# Minibinder designs against a NifU C-terminal domain protein

An arginine projects from a helix at this binding site, a positive charge beside a surface rich in leucine, valine and alanine. The target is the NIF system FeS cluster assembly NifU C-terminal domain-containing protein from Pseudonocardiaceae. All structures and effects on binding described here came from computer prediction, not laboratory testing.

Target sequence: MTPAAGARLGTLLATLLAGEHRRPAEELVRQLTDLYGDGLTRVVAALREHAPDLLDAIAADDVVTDLLVLHDLHPFGVAERVRLALERVGGDAGYLGLDGGVARVWLGGGCSGVPQSVVEAAVRDAAPEVTGVEFVTAFYQIGVGPPAGRAS

Starting binder, 83 residues: DEEEEKIYRELLEKLKERAKALENYPVDTGKSFFYLYILIRNGDYVEEIVKNNKLDEEQREELEKLAEAFYSAADLFAAKLLQ

Predicted starting complex, target first:
């Protein structure tokens, strides 16, 4: 779902939630998303069986990520998606975990020239279920970089 | 059952934290459908727990309040989106 389409659908849904037809509108949205989610489930299952590298490549697209996460079909969890996004941004950054919907991100000194807003956008595009990003400085950690094996 | 009560309390606290975090979420028009939908479906998930499980009166009241918290957060987000 593109950002423009997401904005239009969000506005339409918000309008319907405020109106007299809230219940049938909600039900229509639930039924449509469940129908397409069932179809998407079958597509993901086939790709996982016959072409898992293609599934991984398709799932990397920001629009496809939103659709897969919405239906709980993404091949990667939040931690993997965030780590991959931080690698793409470059610099010395690591994922520390998820606490109450907020992703904690460590930024080393090597992330000079990359604004925190750019890092936050990349994380939120890769993990739309994340509601905020908290940056932790290296001075408050034992060692450099994220703890090994940390999961969200 | 003590183990069931522990699992219930852990689940309840995680969902309360999620509802609170999403309630204060900054409005992002590009992802507004995603967030509205997620809030509504978390409410639905809580209602399914109430419907499909044997709960005492206190547990039922707690989950019903939590479902209302998710739906109220959706209403608040929608209101902010519309101004």
């Amino acid at each position: 779902m593109t950002p423009a389409a997401g904005a239009r659908l969000g506005t339409l849904l918000a309008t319907l939630l405020a109106g007299e037809h809230r219940r049938p509108a909600e039900e229509l949205v639930r039924q449509l998303t469940d129908l397409y989610g069932d179809g998407l489930t079958r597509v993901v299952a086939a790709l996982r069986e016959h072409a898992p590298d293609l599934l991984d490549a398709i799932a990397a697209d920001d629009v496809v990520t939103d659709l897969l996460v919405l239906h709980d079909l993404h091949p990667f969890g939040v931690a993997e998606r965030v780590r991959l996004a931080l690698e793409r941004v470059g610099g010395d950054a690591g994922y520390l975990g998820l606490d109450g919907g907020v992703a904690r991100v460590w930024l080393g000194g090597g992330c000079s020239g990359v604004p925190q807003s750019v890092v936050e956008a990349a994380v939120r595009d890769a993990a739309p279920e994340v509601t905020g990003v908290e940056f932790v400085t290296a001075f408050y950690q034992i060692g450099v970089g994220p703890p090994a094996g940390r999961a969200s | 059952d003590e183990e069931e009560e522990k699992i219930y309390r852990e689940l309840l606290e995680k969902l309360k934290e999620r509802a609170k975090a999403l309630e204060n979420y900054p409005v992002d028009t590009g992802k507004s459908f995603f967030y509205l939908y997620i809030l509504i479906r978390n409410g639905d998930y809580v209602e399914e727990i109430v419907k499909n499980n044997k709960l005492d009166e206190e547990q039922r009241e707690e989950l019903e309040k939590l479902a209302e918290a998710f739906y109220s957060a959706a209403d608040l987000f929608a209101a902010k989106l519309l101004q």

The binder met the target mainly through its second helix, with support from its third. Each design was made from, and compared with, the best so far, called the reference.

## 1. Positions 25 and 36

In terms of predicted binding, arginine in place of Tyr25 with glutamine in place of Leu36 was a step backward. Binder loop residue 25 left target Thr131 for a salt bridge with Asp125, but approached the similarly charged Arg124. On the second helix, Gln36 hydrogen-bonded to the target backbone at Gly10 and Ala14, where leucine had packed. Charge repulsion or a polar group on a nonpolar patch could have been responsible.

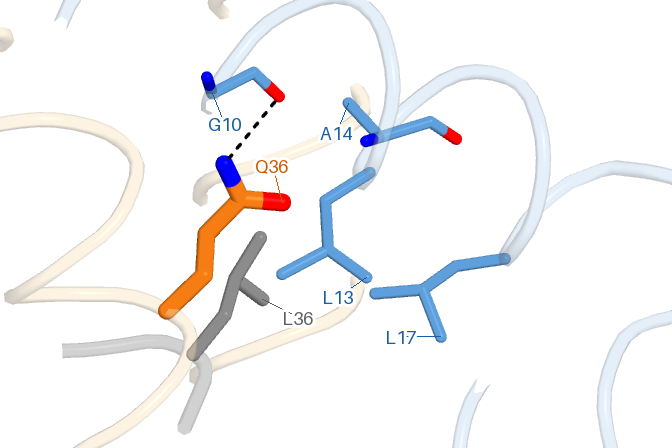
Glutamine in place of Leu36 near target Gly10, Leu13 and Ala14, with the old side chain gray, the new one orange and target residues blue. Only one of the repeated predictions is pictured each time, with dashes for its possible hydrogen bonds; the discussion ignores those that don't recur across predictions.

## 2. Position 33

With lysine in place of Phe33, the modelled interaction was severely undermined. The second-helix phenylalanine had rested against target Met1, Leu9, Leu13 and Val29, whereas the lysine variant could not be placed reliably. This hydrophobic cluster probably tolerated a charge poorly.

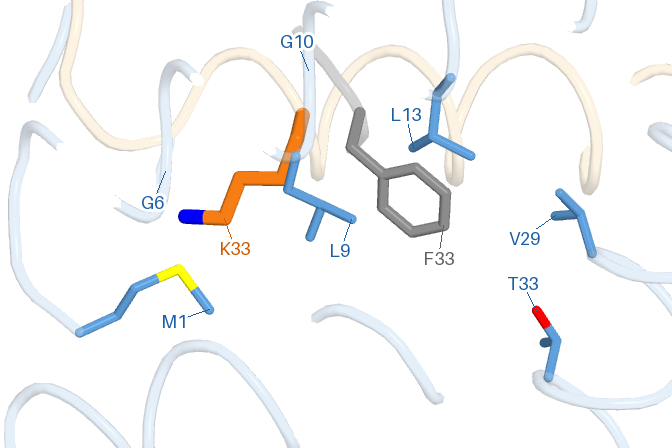
Lysine in place of Phe33 near target Met1, Leu9, Leu13 and Val29.

## 3. Position 41

The variant with leucine in place of Arg41 performed worse than the reference in prediction. This second-helix arginine had formed a salt bridge with target Asp34, despite lying near the positive Arg30. Leucine only grazed target Leu70, suggesting that reach and charge were worth the repulsion.

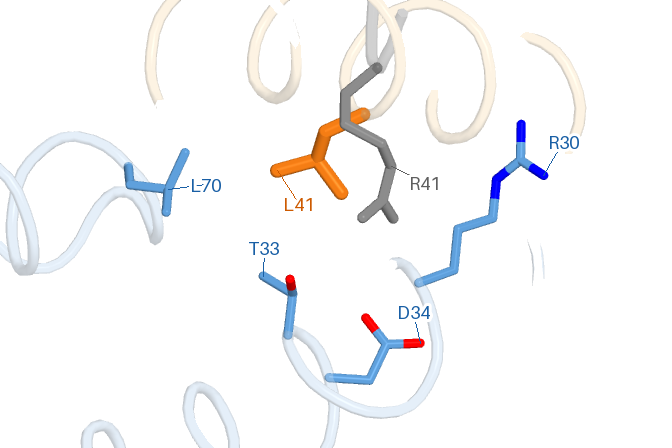
Leucine in place of Arg41 near target Arg30, Asp34 and Leu70.

## 4. Positions 31 and 40

With arginine in place of Lys31 and leucine in place of Ile40, both on the second helix, the complex showed improved predicted binding. Arg31 kept lysine's salt bridge to target Asp66 and added hydrogen bonds to the backbone of Arg124 and Asp125, as its branched guanidinium group allows. Leu40 lightly touched target Leu13, Leu17 and Glu26, where isoleucine had packed against Leu17. Their contributions were not separated, and both were carried forward.

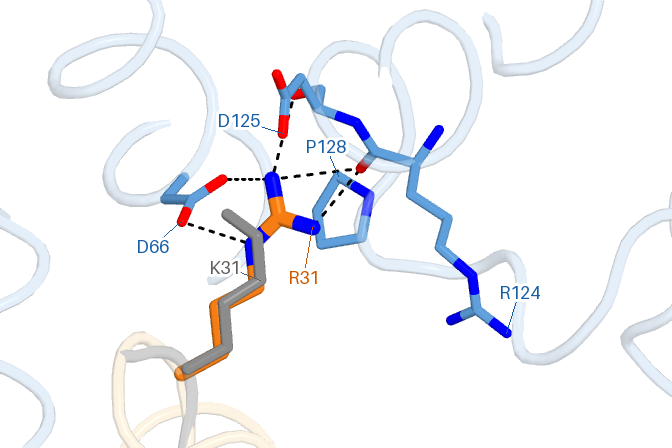
Arginine in place of Lys31 near target Asp66, Arg124, Asp125 and Pro128.

## 5. Position 75

For computed binding, tyrosine in place of Asp75 was a setback. The third-helix aspartate had paired with target Arg22. Tyrosine hydrogen-bonded to that arginine and lay against Leu17, which apparently did not repay the lost salt bridge.

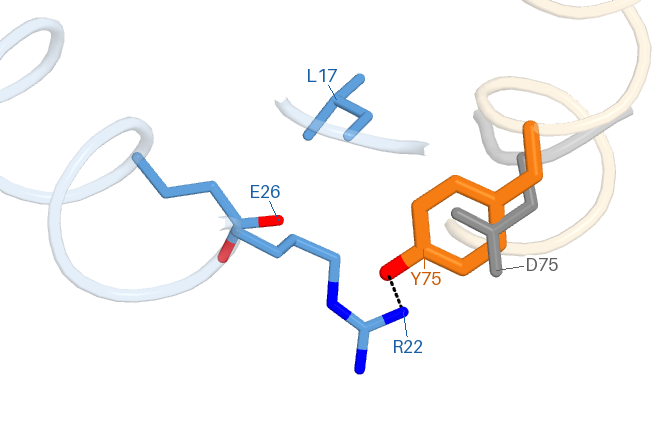
Tyrosine in place of Asp75 near target Leu17 and Arg22.

## 6. Position 36

Alanine in place of Leu36 weakened the predicted interaction. Leucine had covered target Leu13 and Ala14, while alanine scarcely reached Leu13. A methyl group was probably too small to bury this patch.

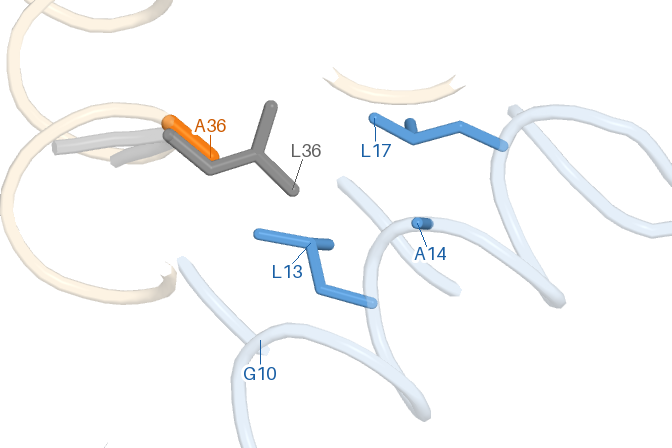
Alanine in place of Leu36 near target Leu13 and Ala14.

## 7. Positions 35 and 37

The variant with asparagine in place of Tyr35 and valine in place of Tyr37 was predicted to perform on par with the reference. On the second helix, Asn35 gave up a faint contact with target Pro128 and Val130. Val37 retained target Leu70 but lost Val29 and Thr33. Neither ring seemed essential, though opposing effects could have cancelled, and the reference was kept.

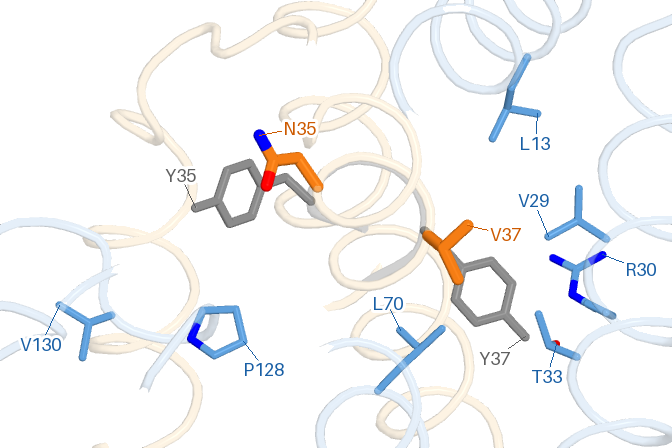
Valine in place of Tyr37 and asparagine in place of Tyr35 near target Val29, Thr33, Leu70 and Pro128.

## 8. Positions 21 and 40

With glycine in place of Ala21 and tyrosine in place of Leu40, the complex showed impaired modelled binding. On the first helix, Gly21 loosened a contact with target Gly100. Tyr40 packed against target Leu17 and hydrogen-bonded to Arg22, while binder Arg41 lost its salt bridge to target Asp34. That loss, or glycine's tendency to destabilize helices, may have outweighed the new contacts.

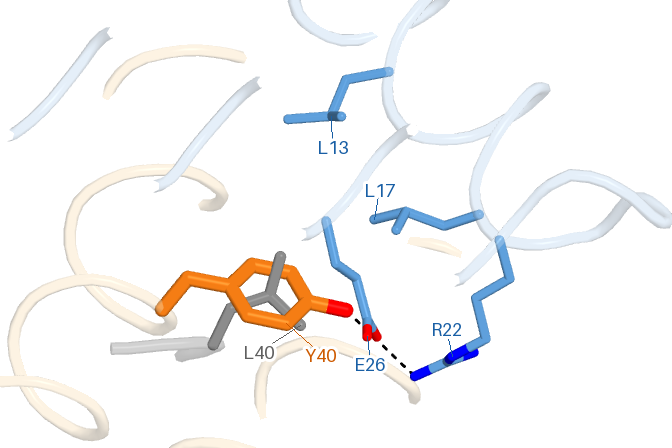
Tyrosine in place of Leu40 near target Leu17 and Arg22.

## 9. Position 40

In terms of predicted binding, alanine in place of Leu40 was a large step backward. Leucine had only brushed target Leu13, Leu17 and Glu26, yet without it no dependable binding arrangement emerged. Such light contacts did not explain the size of the loss, although leucine may have filled necessary space.

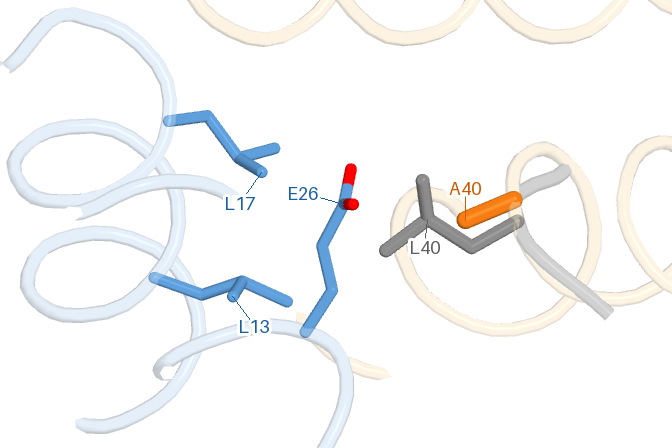
Alanine in place of Leu40 near target Leu13, Leu17 and Glu26.

## 10. Positions 31 and 36

Glycine in place of Arg31 with tyrosine in place of Leu36 undermined the computed interaction. Gly31 lost the salt bridge to target Asp66 and the hydrogen bonds to the target backbone. The bulkier Tyr36 reached target Leu17, Val29 and Glu26 but left Ala14. The binder shifted, breaking the backbone hydrogen bond between its Thr29 and target Ala7. Either substitution could have displaced it.

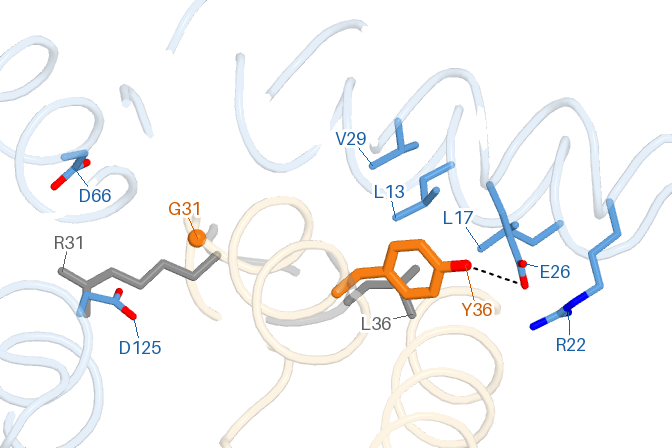
Tyrosine in place of Leu36 and glycine in place of Arg31 near target Leu13, Leu17, Glu26, Asp66 and Asp125.

## 11. Position 31

Against the target, the variant with alanine in place of Arg31 fared worse in prediction. Alanine kept none of arginine's contacts with target Asp66, Arg124, Asp125 or Pro128, and binder Thr29 again lost its bond to target Ala7. Made alone, this substitution showed that the arginine side chain contributed in the model.

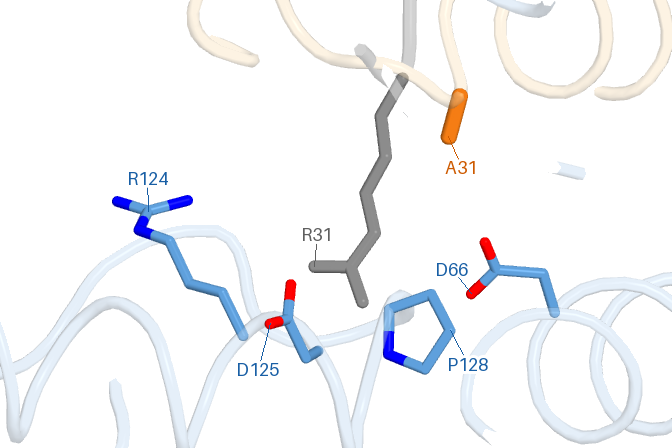
Alanine in place of Arg31 near target Asp66, Arg124, Asp125 and Pro128.

## 12. Positions 25 and 31

With tryptophan in place of Tyr25 and glutamine in place of Arg31, predicted binding was impaired. Trp25 exchanged packing on target Thr131 for glancing contact with Pro128 and Val130. Gln31, shorter than arginine and uncharged, hardly met target Asp66. Both positions lost contacts, so neither could be singled out.

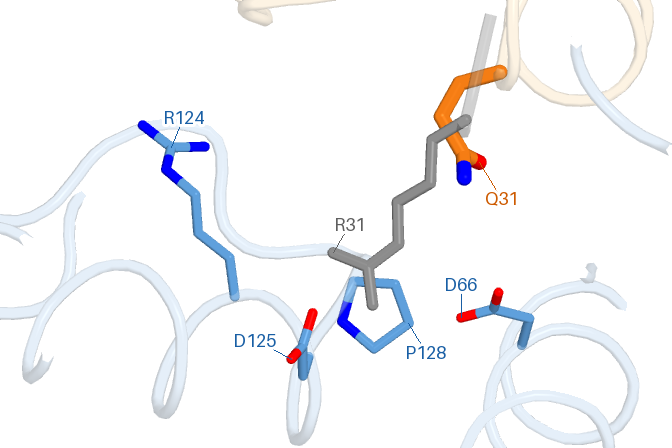
Glutamine in place of Arg31 near target Asp66, Arg124 and Asp125.

## 13. Positions 37 and 44

For predicted binding, valine in place of Tyr37 with phenylalanine in place of Asp44 was an improvement over the reference. Val37 packed against target Val29 and Leu70, giving up Thr33. Further along the second helix, Phe44 traded a salt bridge with target Arg30 for packing against Arg30 and Val29. Aromatic rings can lie favorably along arginine, and valine had appeared in the neutral design 7, so phenylalanine was a plausible but unproven source of the gain. Both were carried forward.

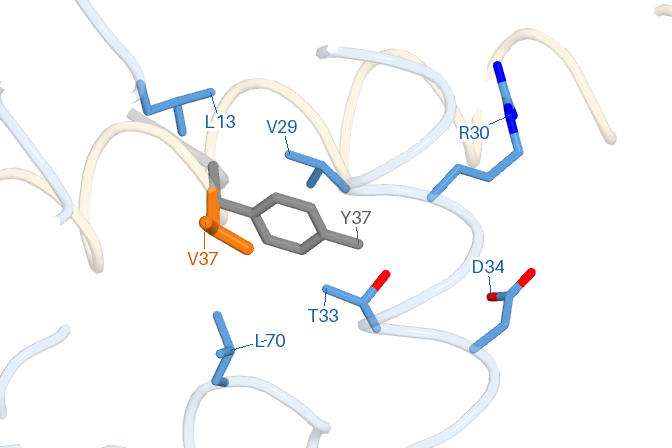
Valine in place of Tyr37 near target Val29, Thr33 and Leu70.

## 14. Positions 31 and 33

Histidine in place of Arg31 with tryptophan in place of Phe33 left the modelled interaction essentially undisturbed. His31 lost salt bridges to target Asp66 and Asp125, keeping only light contacts. Trp33 held target Met1, Gly6 and Leu9, exchanging Gly10 and Leu13 for Asp66. The larger ring may have offset the lost charge, but neither substitution was tested alone or kept.

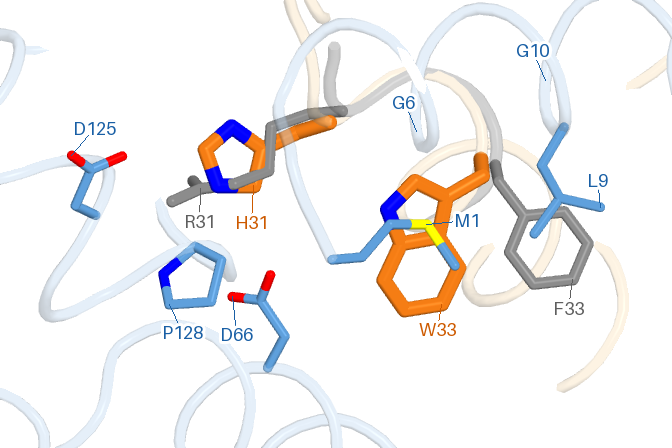
Tryptophan in place of Phe33 and histidine in place of Arg31 near target Met1, Leu9, Asp66 and Asp125.

## 15. Position 34

The variant with tyrosine in place of Phe34 roughly matched the reference in prediction. This second-helix ring still lay against target Asp66, Leu70 and Pro128, though no longer Val69. The hydroxyl offered no evident advantage, and phenylalanine stayed.

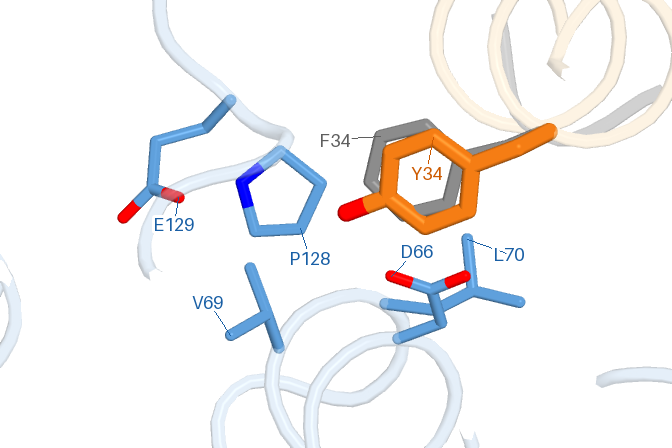
Tyrosine in place of Phe34 near target Asp66, Val69, Leu70 and Pro128.

## 16. Positions 44 and 82

With alanine in place of Phe44 and phenylalanine in place of Leu82, the complex showed greatly impaired predicted binding. Ala44 lost target Val29 and only skimmed Arg30. On the third helix, Phe82 kept target Ala14 and added Thr15. Lost packing at position 44 seemed the likelier cause, though crowding at 82 was not excluded.

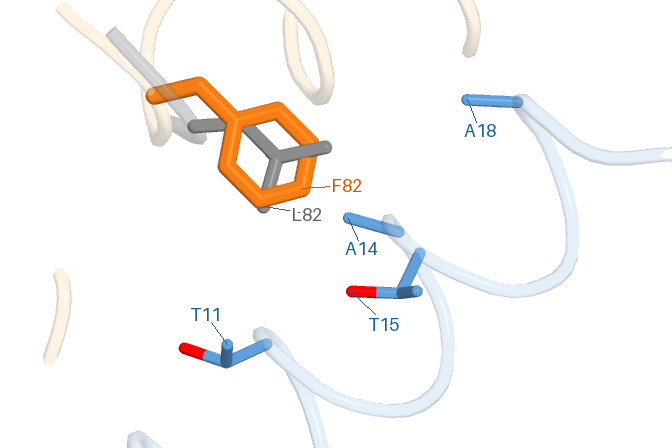
Phenylalanine in place of Leu82 near target Ala14 and Thr15.

## 17. Position 17

In terms of computed binding, asparagine in place of Glu17 was a step forward. Neither first-helix side chain contacted the target steadily. Elsewhere, binder Tyr25 and Ile38 gained packing against target Glu129, while binder Arg31 settled against target Arg124 and released Asp66. Removing a negative charge near target Asp99 may have helped, but the preceding reference showed no close approach there, so the cause remained unclear. Asn17 was carried forward.

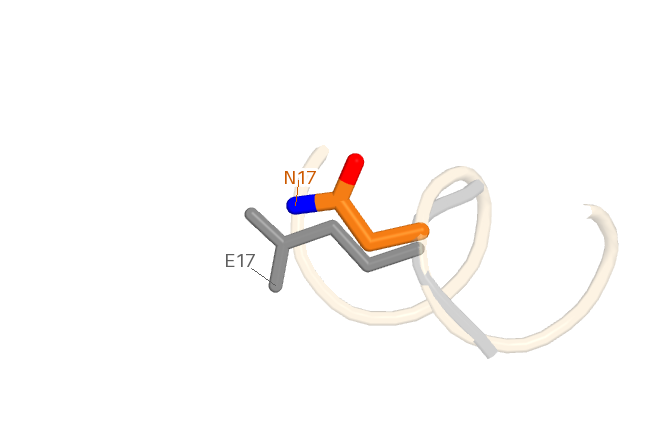
Asparagine in place of Glu17, with no target residue close enough to be drawn.

## 18. Positions 21 and 81

Glycine in place of Ala21 with alanine in place of Leu81 sharply weakened the predicted interaction. Gly21 again loosened the contact with target Gly100, and third-helix Ala81 lost leucine's light touch on target Gly10, Thr11 and Ala14. These small changes hardly accounted for the drop; less stable binder helices might have contributed.

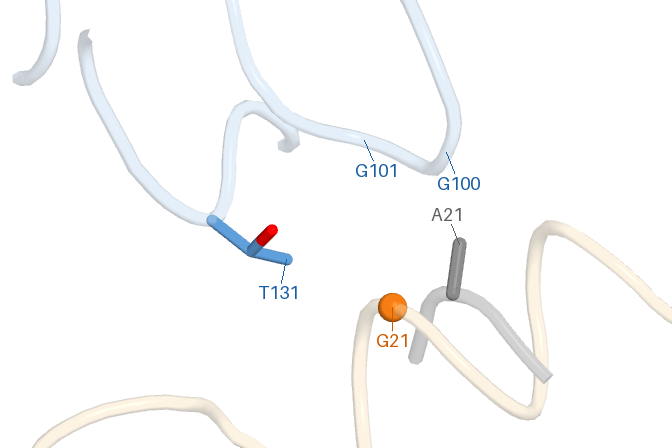
Glycine in place of Ala21 near target Gly100 and Thr131.

## What the predictions favored

Design 17 was the best overall, with a confidently modelled interface and far better predicted binding than the start. It carried Asn17, Arg31, Val37, Leu40 and Phe44.

Final sequence: DEEEEKIYRELLEKLKNRAKALENYPVDTGRSFFYLVILLRNGFYVEEIVKNNKLDEEQREELEKLAEAFYSAADLFAAKLLQ

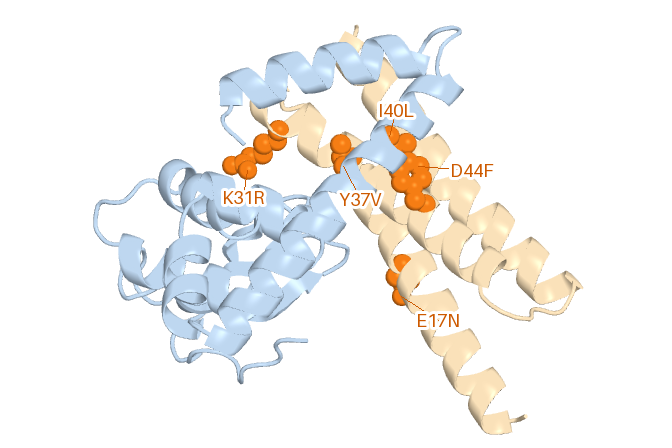
The final complex, with the target pale blue, the binder pale orange and side chains that differ from the start as orange spheres.

The predictions favored a hydrophobic face on the binder's second helix. It needed an aromatic ring at 33 against target Met1 and Leu9, leucine at 36 over Leu13 and Ala14, and a sizeable aliphatic side chain at 40 beside Leu17. Phenylalanine or tyrosine served at binder position 34, and Val37 with Phe44 suited the surface around target Val29 and Arg30.

Around that face, the models preferred binder Arg31 near target Asp66 and Asp125, Arg41 near target Thr33 and Asp34, and Asp75 opposite target Arg22. They also favored asparagine over glutamate at binder position 17. They argued against lysine at 33 and alanine at 31, 36 or 40. Glycine at 21, alanine at 44 or 81, and replacements for Tyr25 also warranted caution, though each was tested only alongside another substitution.